# A nanobody against the phosphocarrier protein HPr

The target was the phosphocarrier protein HPr from Arthrobacter.

Target sequence: MYTRKATIAASVGLHARPAAVFVRAVNKTGLPITLAKAGLAPVDGRSLLEVMSADFACGCEVEIAVAAGSHDDSHVRRAIDQLAQLLLTDLTDPA

Starting nanobody, numbered sequentially along its chain: QVQLVESGGGSVQAGGSLRLSCAASGYTISDHVMAWFRQAPGKGDERVAVIIPLVGYTNYADSVKGRFTISQDNAKNTVYLQMNSLKPEDTALYYCASPRDLRRGNAYDNWGQGTQVTVSS

Structure prediction before any mutation:
């Protein structure tokens, strides 16, 4: 199973607009993406409430994965890589 | 080897439109972050638009928001910048850029030579 770590670049963390941008991106992939801090249970990346409640702070390292299921490996890899790139982008700026 | 080639620049009157193209070779644009930058005389580079295509993310500099649109055609491996309602302030060298390695963050270290846009009043 392909997974990837990324560091949260948004200065406010995954809250407010950055969280909404990330959750929208996850839903665009069509995949059951999960997001986890080390040592903590994964949260559903499709859920704005869960993402914000997990308190992913700026500079936090998170693991991006796909929940179990039958998915195309190349699509999963591309989606996770681009979601990681999105987290490395400072999403604090207004849309 | 990655190569980016811009085209579509030129001279236009204020209020006019242009569409810039950035043809890529040596990699697949849908796998990458792609951006348009501009450099006006005596000024630093400004990122005017960015696209992360699989996740549907686009973003624009405030100075061009609502007037410029970034898009791509995966079959042609080409990124576009549609520039509408052009102003003299948009006069600059426009170039596309991308990171070499998505795993390393947003260092835009692949770029083309650029295409000149001149907007006259």
């Amino acid at each position: 199973m392909y997974t990837r770590k990324a560091t949260i670049a948004a200065s406010v963390g995954l809250h407010a607009r950055p969280a909404a941008v990330f959750v929208r991106a996850v839903n665009k992939t069509g995949l059951p993406i999960t997001l986890a801090k080390a040592g903590l249970a994964p949260v559903d990346g499709r859920s704005l409430l869960e993402v914000m409640s997990a308190d992913f702070a700026c500079g936090c390292e998170v693991e991006i994965a796909v929940a179990a299921g039958s998915h195309d490996d190349s699509h999963v890899r591309r989606a996770i890589d681009q979601l990681a790139q999105l987290l490395l982008t400072d999403l604090t700026d207004p849309a | 080897q990655v190569q980016l080639v811009e085209s579509g620049g030129g001279s236009v009157q204020a209020g006019g439109s242009l569409r810039l193209s950035c043809a890529a070779s040596g990699y697949t644009i849908s796998d990458h972050v792609m951006a348009w930058f501009r450099q006006a005389p005596g000024k630093g580079d400004e990122r005017v638009a960015v696209i992360i295509p699989l996740v549907g993310y686009t973003n624009y500099a405030d100075s061009v928001k609502g007037r410029f649109t970034i898009s791509q055609d995966n079959a042609k491996n080409t990124v576009y910048l549609q520039m509408n309602s052009l102003k003299p302030e948009d006069t600059a060298l426009y170039y596309c850029a991308s990171p070499r390695d998505l795993r390393r963050g947003n260092a835009y270290d692949n770029w083309g030579q650029g295409t000149q846009v001149t907007v006259s009043s």

Every structure and every effect on binding described here was calculated, and none was measured.

## The CDR1 and CDR2 loops

The first mutant combined S30N and D31W in the nanobody's CDR1, and it was predicted to strengthen binding. The starting design had no reliable placement on HPr. Now the backbone of N30 formed a hydrogen bond with the target's Q82, and W31 lay against the target's R78. A broad aromatic ring is a natural partner for arginine, although the two replacements came together and neither could take the credit alone. This mutant became the current lead.

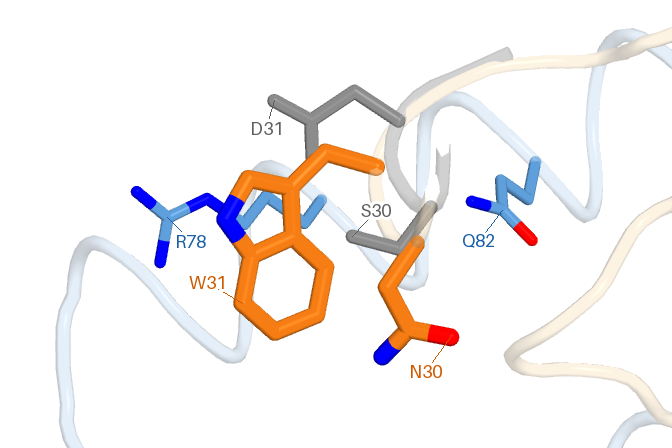
D31W and S30N beside the target's R78 and Q82, with old side chains in gray, new ones in orange and target residues in blue. Only one of the repeated predictions is pictured each time, with dashes for its possible hydrogen bonds; a bond that most other predictions lack is treated as absent in the text.

With N30Q in CDR1 and Y57S in CDR2, computed binding went down sharply. In the lead, N30 had its backbone bond to Q82, while Y57 rested on the target's V21, L86 and L91. The mutant could not be placed with confidence. Serine is too small and polar to cover such a hydrophobic patch, which made Y57S the likelier cause, though it was not tested separately.

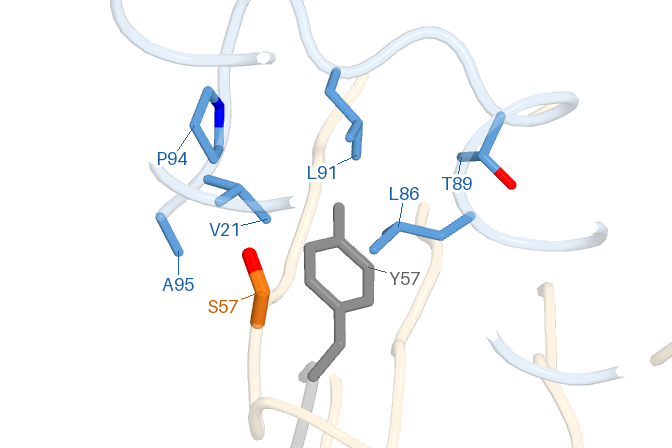
Y57S with the target's V21, L86, T89, L91, P94 and A95.

G56S, in CDR2, was disfavored by the calculation. The glycine had only grazed the target's K28, and with serine there was no dependable model of the complex. So faint a contact hardly explained the result. Glycine can adopt backbone angles that are costly for other residues, and the loop may have needed that freedom.

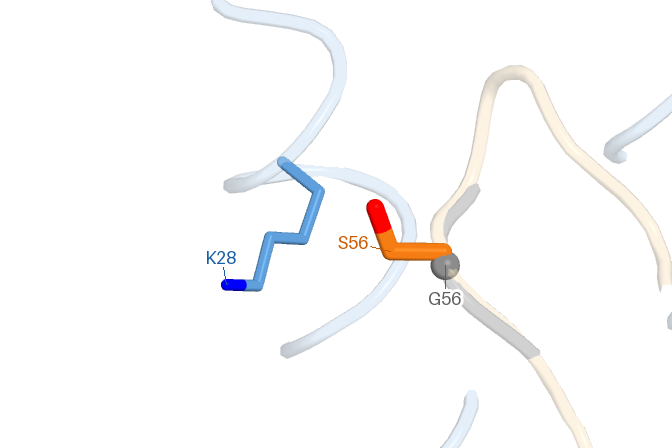
G56S near the target's K28.

The modelled interaction got weaker when V55L in CDR2 was paired with G105P in CDR3. Before, V55 had nestled against the target's A25, Q82 and L83, and the backbone of G105 had hydrogen-bonded to the target's Q85. Afterward, the nanobody's position was uncertain. Leucine kept the hydrophobic character of valine, whereas proline restricts the backbone and has no amide hydrogen to donate. That made the proline a plausible culprit, but only by inference.

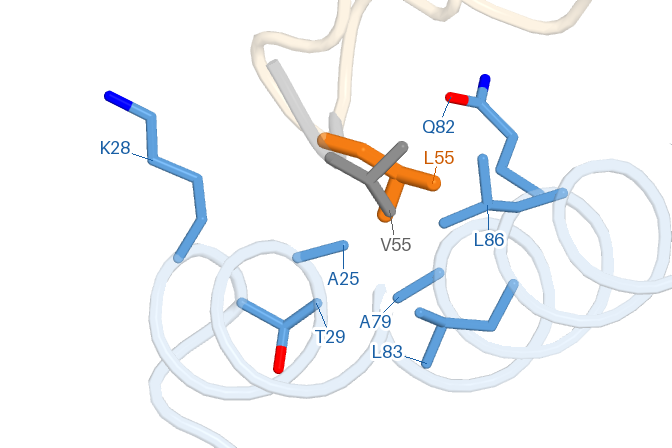
V55L among the target's A25, K28, T29, A79, Q82, L83 and L86.

I52G, in CDR2, left predicted affinity about where it was. The isoleucine had leaned on the target's Q82 and L86, and glycine kept only a trace of contact with L86. The nanobody shifted: its H32 and V33 engaged the target's Q85, and its P53 met Q82. Meanwhile its L54 lost contact with R78 and a backbone bond to Q82, and its V55 left L83. Gains and losses apparently balanced, and the lead kept its isoleucine.

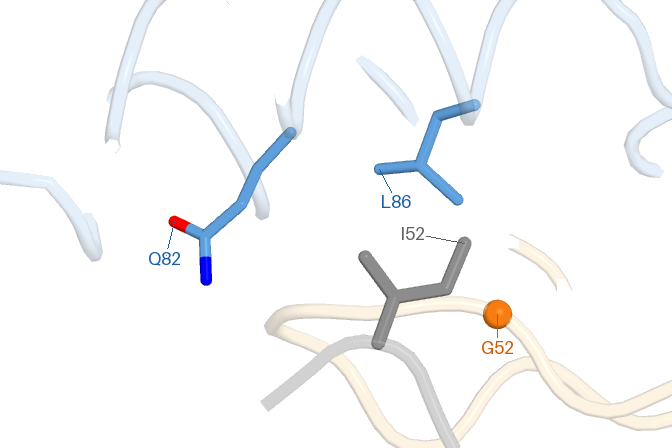
I52G next to the target's Q82 and L86.

Predicted affinity fell steeply with L54Q and V55N, neighbours in CDR2. L54 had lain along the target's R78 and Q82, with a backbone hydrogen bond to Q82, and V55 had covered A25, Q82 and L83. With amides at both positions, no convincing arrangement emerged. Arginine and glutamine have polar tips, but their stems are hydrocarbon, so this surface probably suited nonpolar partners better than its sequence suggested.

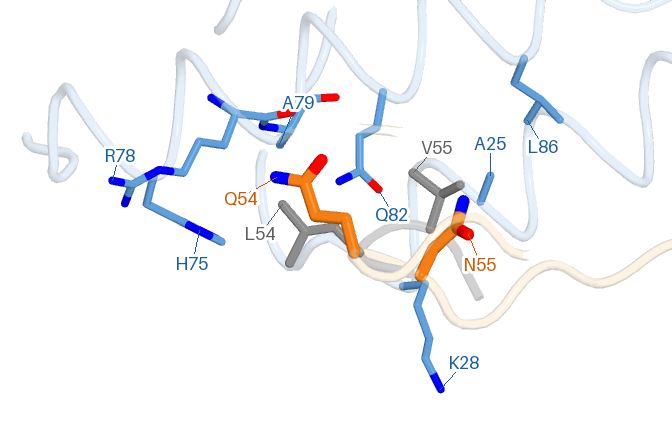
L54Q and V55N, laid onto the earlier design's pose, with the target's A25, K28, H75, R78, A79, Q82 and L86.

## CDR2 and CDR3 along the target helix

For I52L, computed binding went up. Leucine kept the contact with the target's Q82 and gave up the one with L86. Elsewhere, the nanobody's W31 reached the target's H75, and its H32 settled against R78 and hydrogen-bonded to it. Its V33 lost contact with Q85, and the backbone bonds from its N30 to Q82 and from its L102 to the target's R4 disappeared. Leucine is the same size as isoleucine but branches farther from the backbone, so the benefit may have come from a change in how the neighbouring loops sat. I52L joined the current lead.

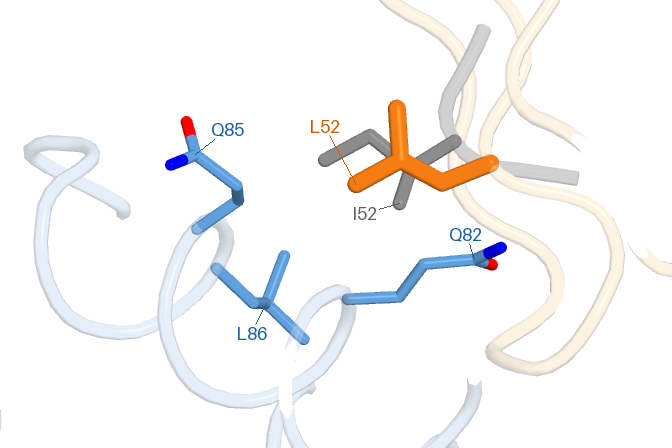
I52L with the target's Q82, Q85 and L86.

L102Q, in CDR3, made no real difference to the modelled interaction. The leucine had pressed against the target's D81, Q82 and Q85, while glutamine merely brushed R78, D81 and Q82. In exchange, the nanobody's L52 met Q85, the backbone of its R103 bonded to R4, and its D101 no longer sat close to the similarly charged D81. The leucine's contacts seemed replaceable, but the mutant was not kept.

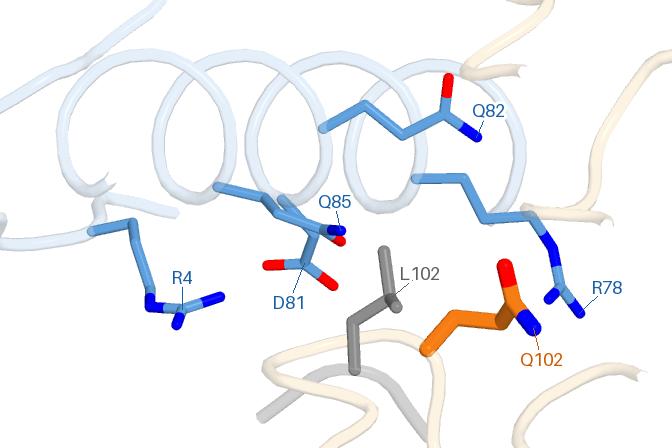
L102Q near the target's R4, R78, D81, Q82 and Q85.

The calculation was indifferent to L52Y in CDR2 together with N106Q in CDR3. Tyrosine extended the contact at position 52 from the target's Q82 to Q85 and L86, and the longer Q106 rested on Q85, which asparagine had hardly reached. The nanobody's Y60 also met the target's A95, and its L102 regained the backbone bond to R4. However, its H32 let go of R78 and its Y57 left L91. The larger side chains seemed to redistribute contact without a net gain, so the lead stayed as it was.

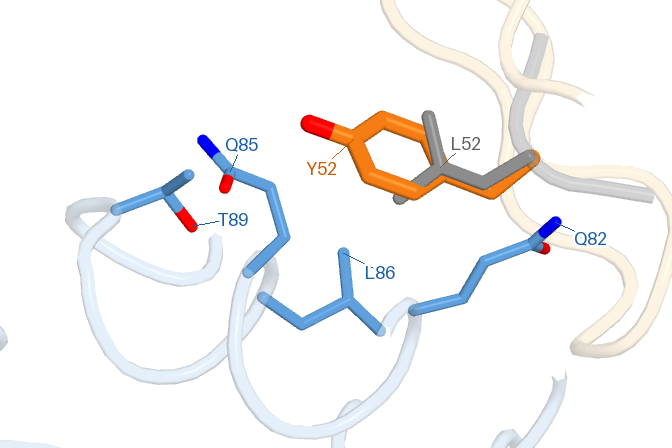
L52Y beside the target's Q82, Q85, L86 and T89.

## The junction of CDR1 and CDR2

L54T with V55R was predicted to weaken binding greatly. In the current lead, L54 spanned the target's H75, R78, A79 and Q82 and kept its backbone bond to Q82, while V55 sat against A25, Q82 and L83. The mutant had no trustworthy docked position. Threonine offers less hydrophobic reach, and arginine would bring a long, charged chain into a largely nonpolar site. As with the amides, making this pair polar appeared to remove an anchor, although the share of each position remained unknown.

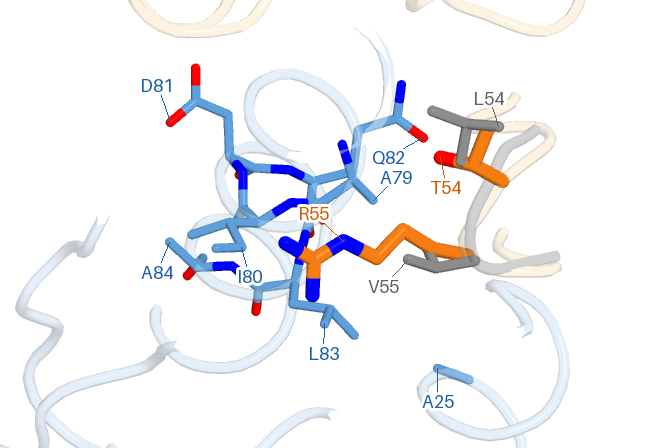
L54T and V55R, laid onto the earlier design's pose, with the target's A25 and the stretch from A79 to A84.

Next came W31D in CDR1 with P53V in CDR2, and predicted affinity fell. Aspartate lost the tryptophan's contact with the target's H75, but stayed against R78, formed a salt bridge with it, and kept a backbone bond to Q82. Proline had lightly touched the target's K28 and Q82, and valine skimmed only Q82. The nanobody's L52 gained contact with Q85 and its V55 a backbone bond to Q82. Against that, its H32 lost the hydrogen bond to R78, its L54 no longer nestled against Q82, and its L102 left Q85.

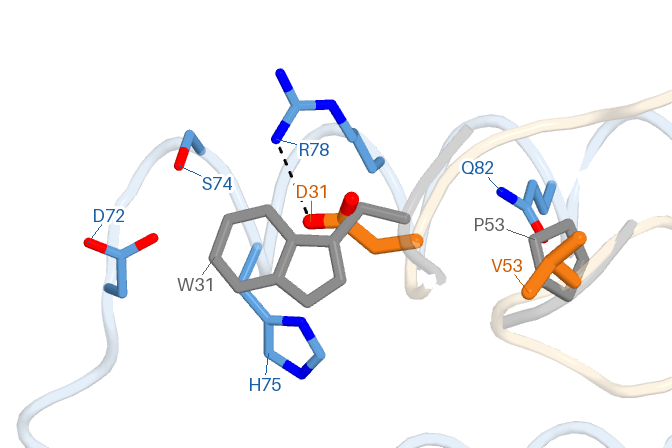
W31D and P53V, with the target's D72, S74, H75, R78 and Q82.

W31D by itself left computed binding essentially unchanged. Again aspartate traded the H75 contact for a salt bridge with the target's R78, and again the nanobody's H32 lost its hydrogen bond. Either an aromatic ring or an opposite charge could apparently partner this arginine. The comparison also pointed to P53V as the source of the previous decline, perhaps because proline held CDR2 in shape. The lead retained W31.

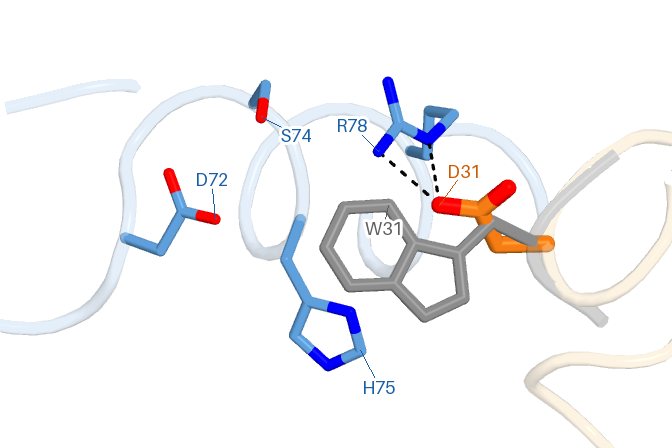
W31D with the target's D72, S74, H75 and R78.

V55I was neither favored nor disfavored by the calculation. Isoleucine preserved valine's contacts with the target's A25, Q82 and L83 and also reached L86. The site evidently had room for a slightly larger hydrophobic residue, but the extra contact brought no computed advantage, and valine stayed.

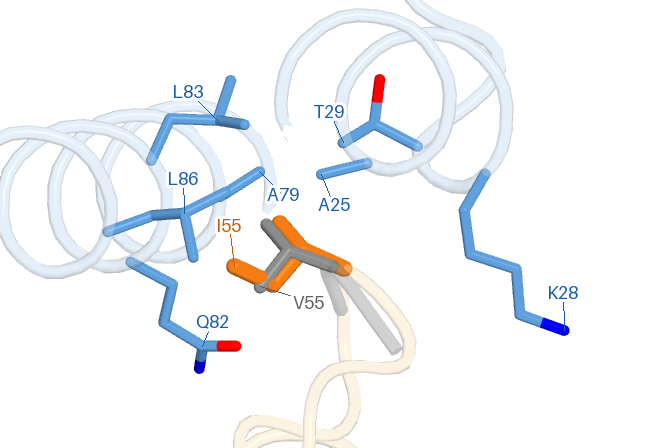
V55I among the target's A25, K28, T29, A79, Q82, L83 and L86.

## CDR3 and its neighbours

With L102P, the modelled interaction got stronger. Proline gave up the leucine's contacts with the target's D81, Q82 and Q85 and rested on R78. The nanobody's L52 met Q85, its R103 made a backbone bond to R4, and its D101 was no longer near the target's D81. Those same secondary changes had accompanied L102Q without benefit, so they could not be the whole explanation. Proline may have added a useful stiffening of the loop, or a closer fit to R78. This mutant became the current lead.

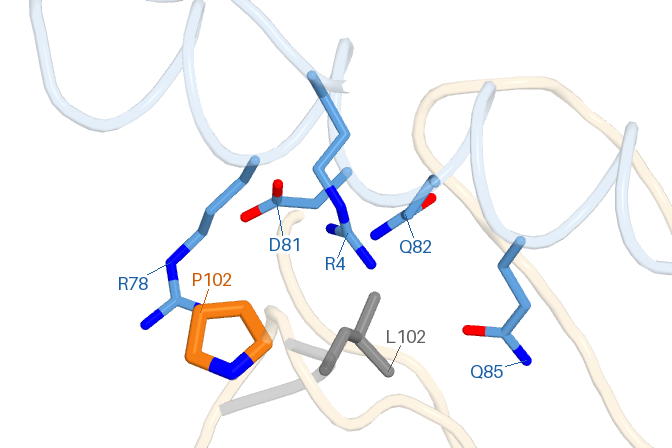
L102P near the target's R4, R78, D81, Q82 and Q85.

D101P, one position earlier in CDR3, was strongly disfavored by the calculation. Neither aspartate nor proline made a lasting contact with HPr. Yet the nanobody's W31 and P102 both lost contact with the target's R78, and its R103 lost the backbone bond to R4. The effect was presumably indirect, with consecutive prolines distorting the loop or the aspartate no longer there to support it.

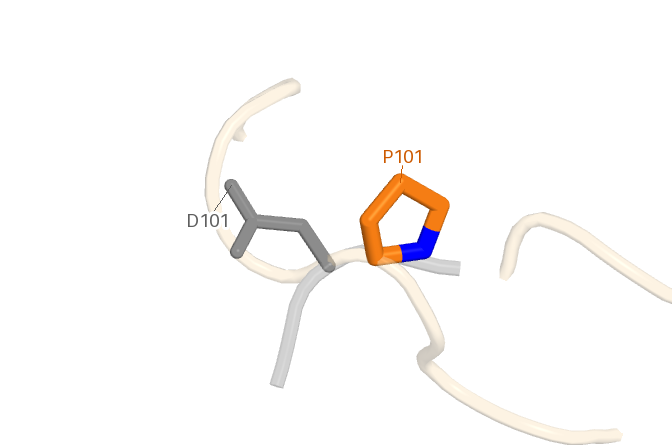
D101P, with no target residue close enough to be drawn.

Computed binding also dropped far below the lead's when V33T in CDR1 accompanied D101P. Valine had lain against the target's Q82, and threonine instead hydrogen-bonded to Q85. Position 101 still made no steady contact, and the links from the nanobody's P102 to R78 and from its R103 to R4 again vanished. The new hydrogen bond did not offset the proline, and the value of V33T alone remained open.

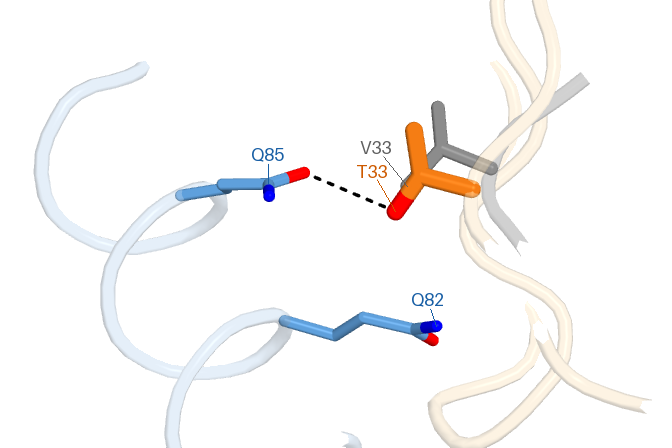
V33T beside the target's Q82 and Q85.

Predicted affinity rose with V55L in CDR2 and G105L in CDR3. L55 kept valine's contacts with the target's A25, Q82 and L83 and added L86. Where glycine had scarcely met Q85, L105 lay against the target's R4, A84, Q85 and L88. The nanobody's L52 also reached L86 and its Y108 hydrogen-bonded to Q85, while its P102 left R78. Since V55I had made the same added contact to no effect, the newly covered patch at 105 was the likelier source of the gain, though neither replacement was isolated. Both were kept.

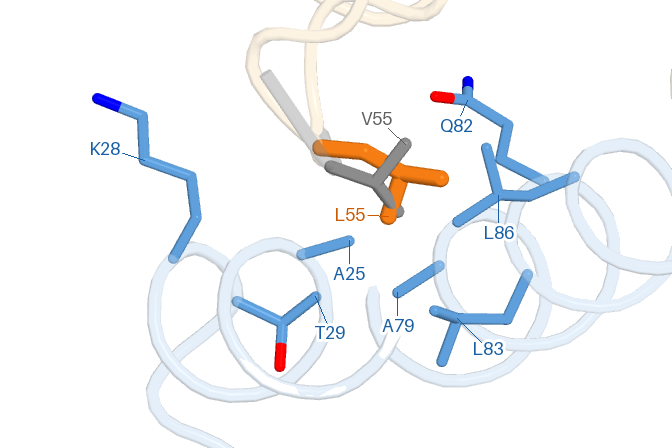
V55L among the target's A25, K28, T29, A79, Q82, L83 and L86.

## The interface as a whole

That mutant was the best design overall, carrying S30N, D31W, I52L, V55L, L102P and G105L. Its predicted binding was far stronger than that of the start, and its interface was modelled with moderate confidence.

Final nanobody: QVQLVESGGGSVQAGGSLRLSCAASGYTINWHVMAWFRQAPGKGDERVAVILPLLGYTNYADSVKGRFTISQDNAKNTVYLQMNSLKPEDTALYYCASPRDPRRLNAYDNWGQGTQVTVSS

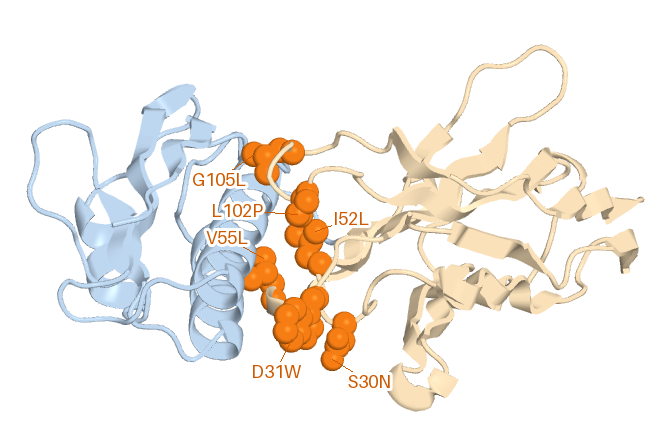
The whole final complex, with the target in pale blue, the nanobody in pale orange and side chains that differ from the start as orange spheres.

The predictions favored a binder that covered the target's helical surface from H75 to L88 with mostly hydrophobic side chains. In the nanobody's CDR2, L54 lay over the target's H75, R78, A79 and Q82, an aliphatic residue at 55 filled the site by A25, L83 and L86, and Y57 covered V21, L86 and L91. Leucine was preferred to isoleucine at 52. In CDR3, L105 covered the patch around the target's A84 and L88.

Polar contacts complemented these. The target's R78 accepted either tryptophan or aspartate at nanobody position 31 and hydrogen-bonded to H32. The target's Q82 bonded to the backbone of W31 and L54, its Q85 to N106 and Y108, and its R4 to the backbone of R103.

The calculations disfavored making nanobody positions 54 and 55 polar together, and disfavored a mutant that shrank Y57 to serine. They also supported keeping P53, G56 and D101, probably for loop shape. Proline depended on its position: it was favored at 102, strongly disfavored at 101, and suspect at 105.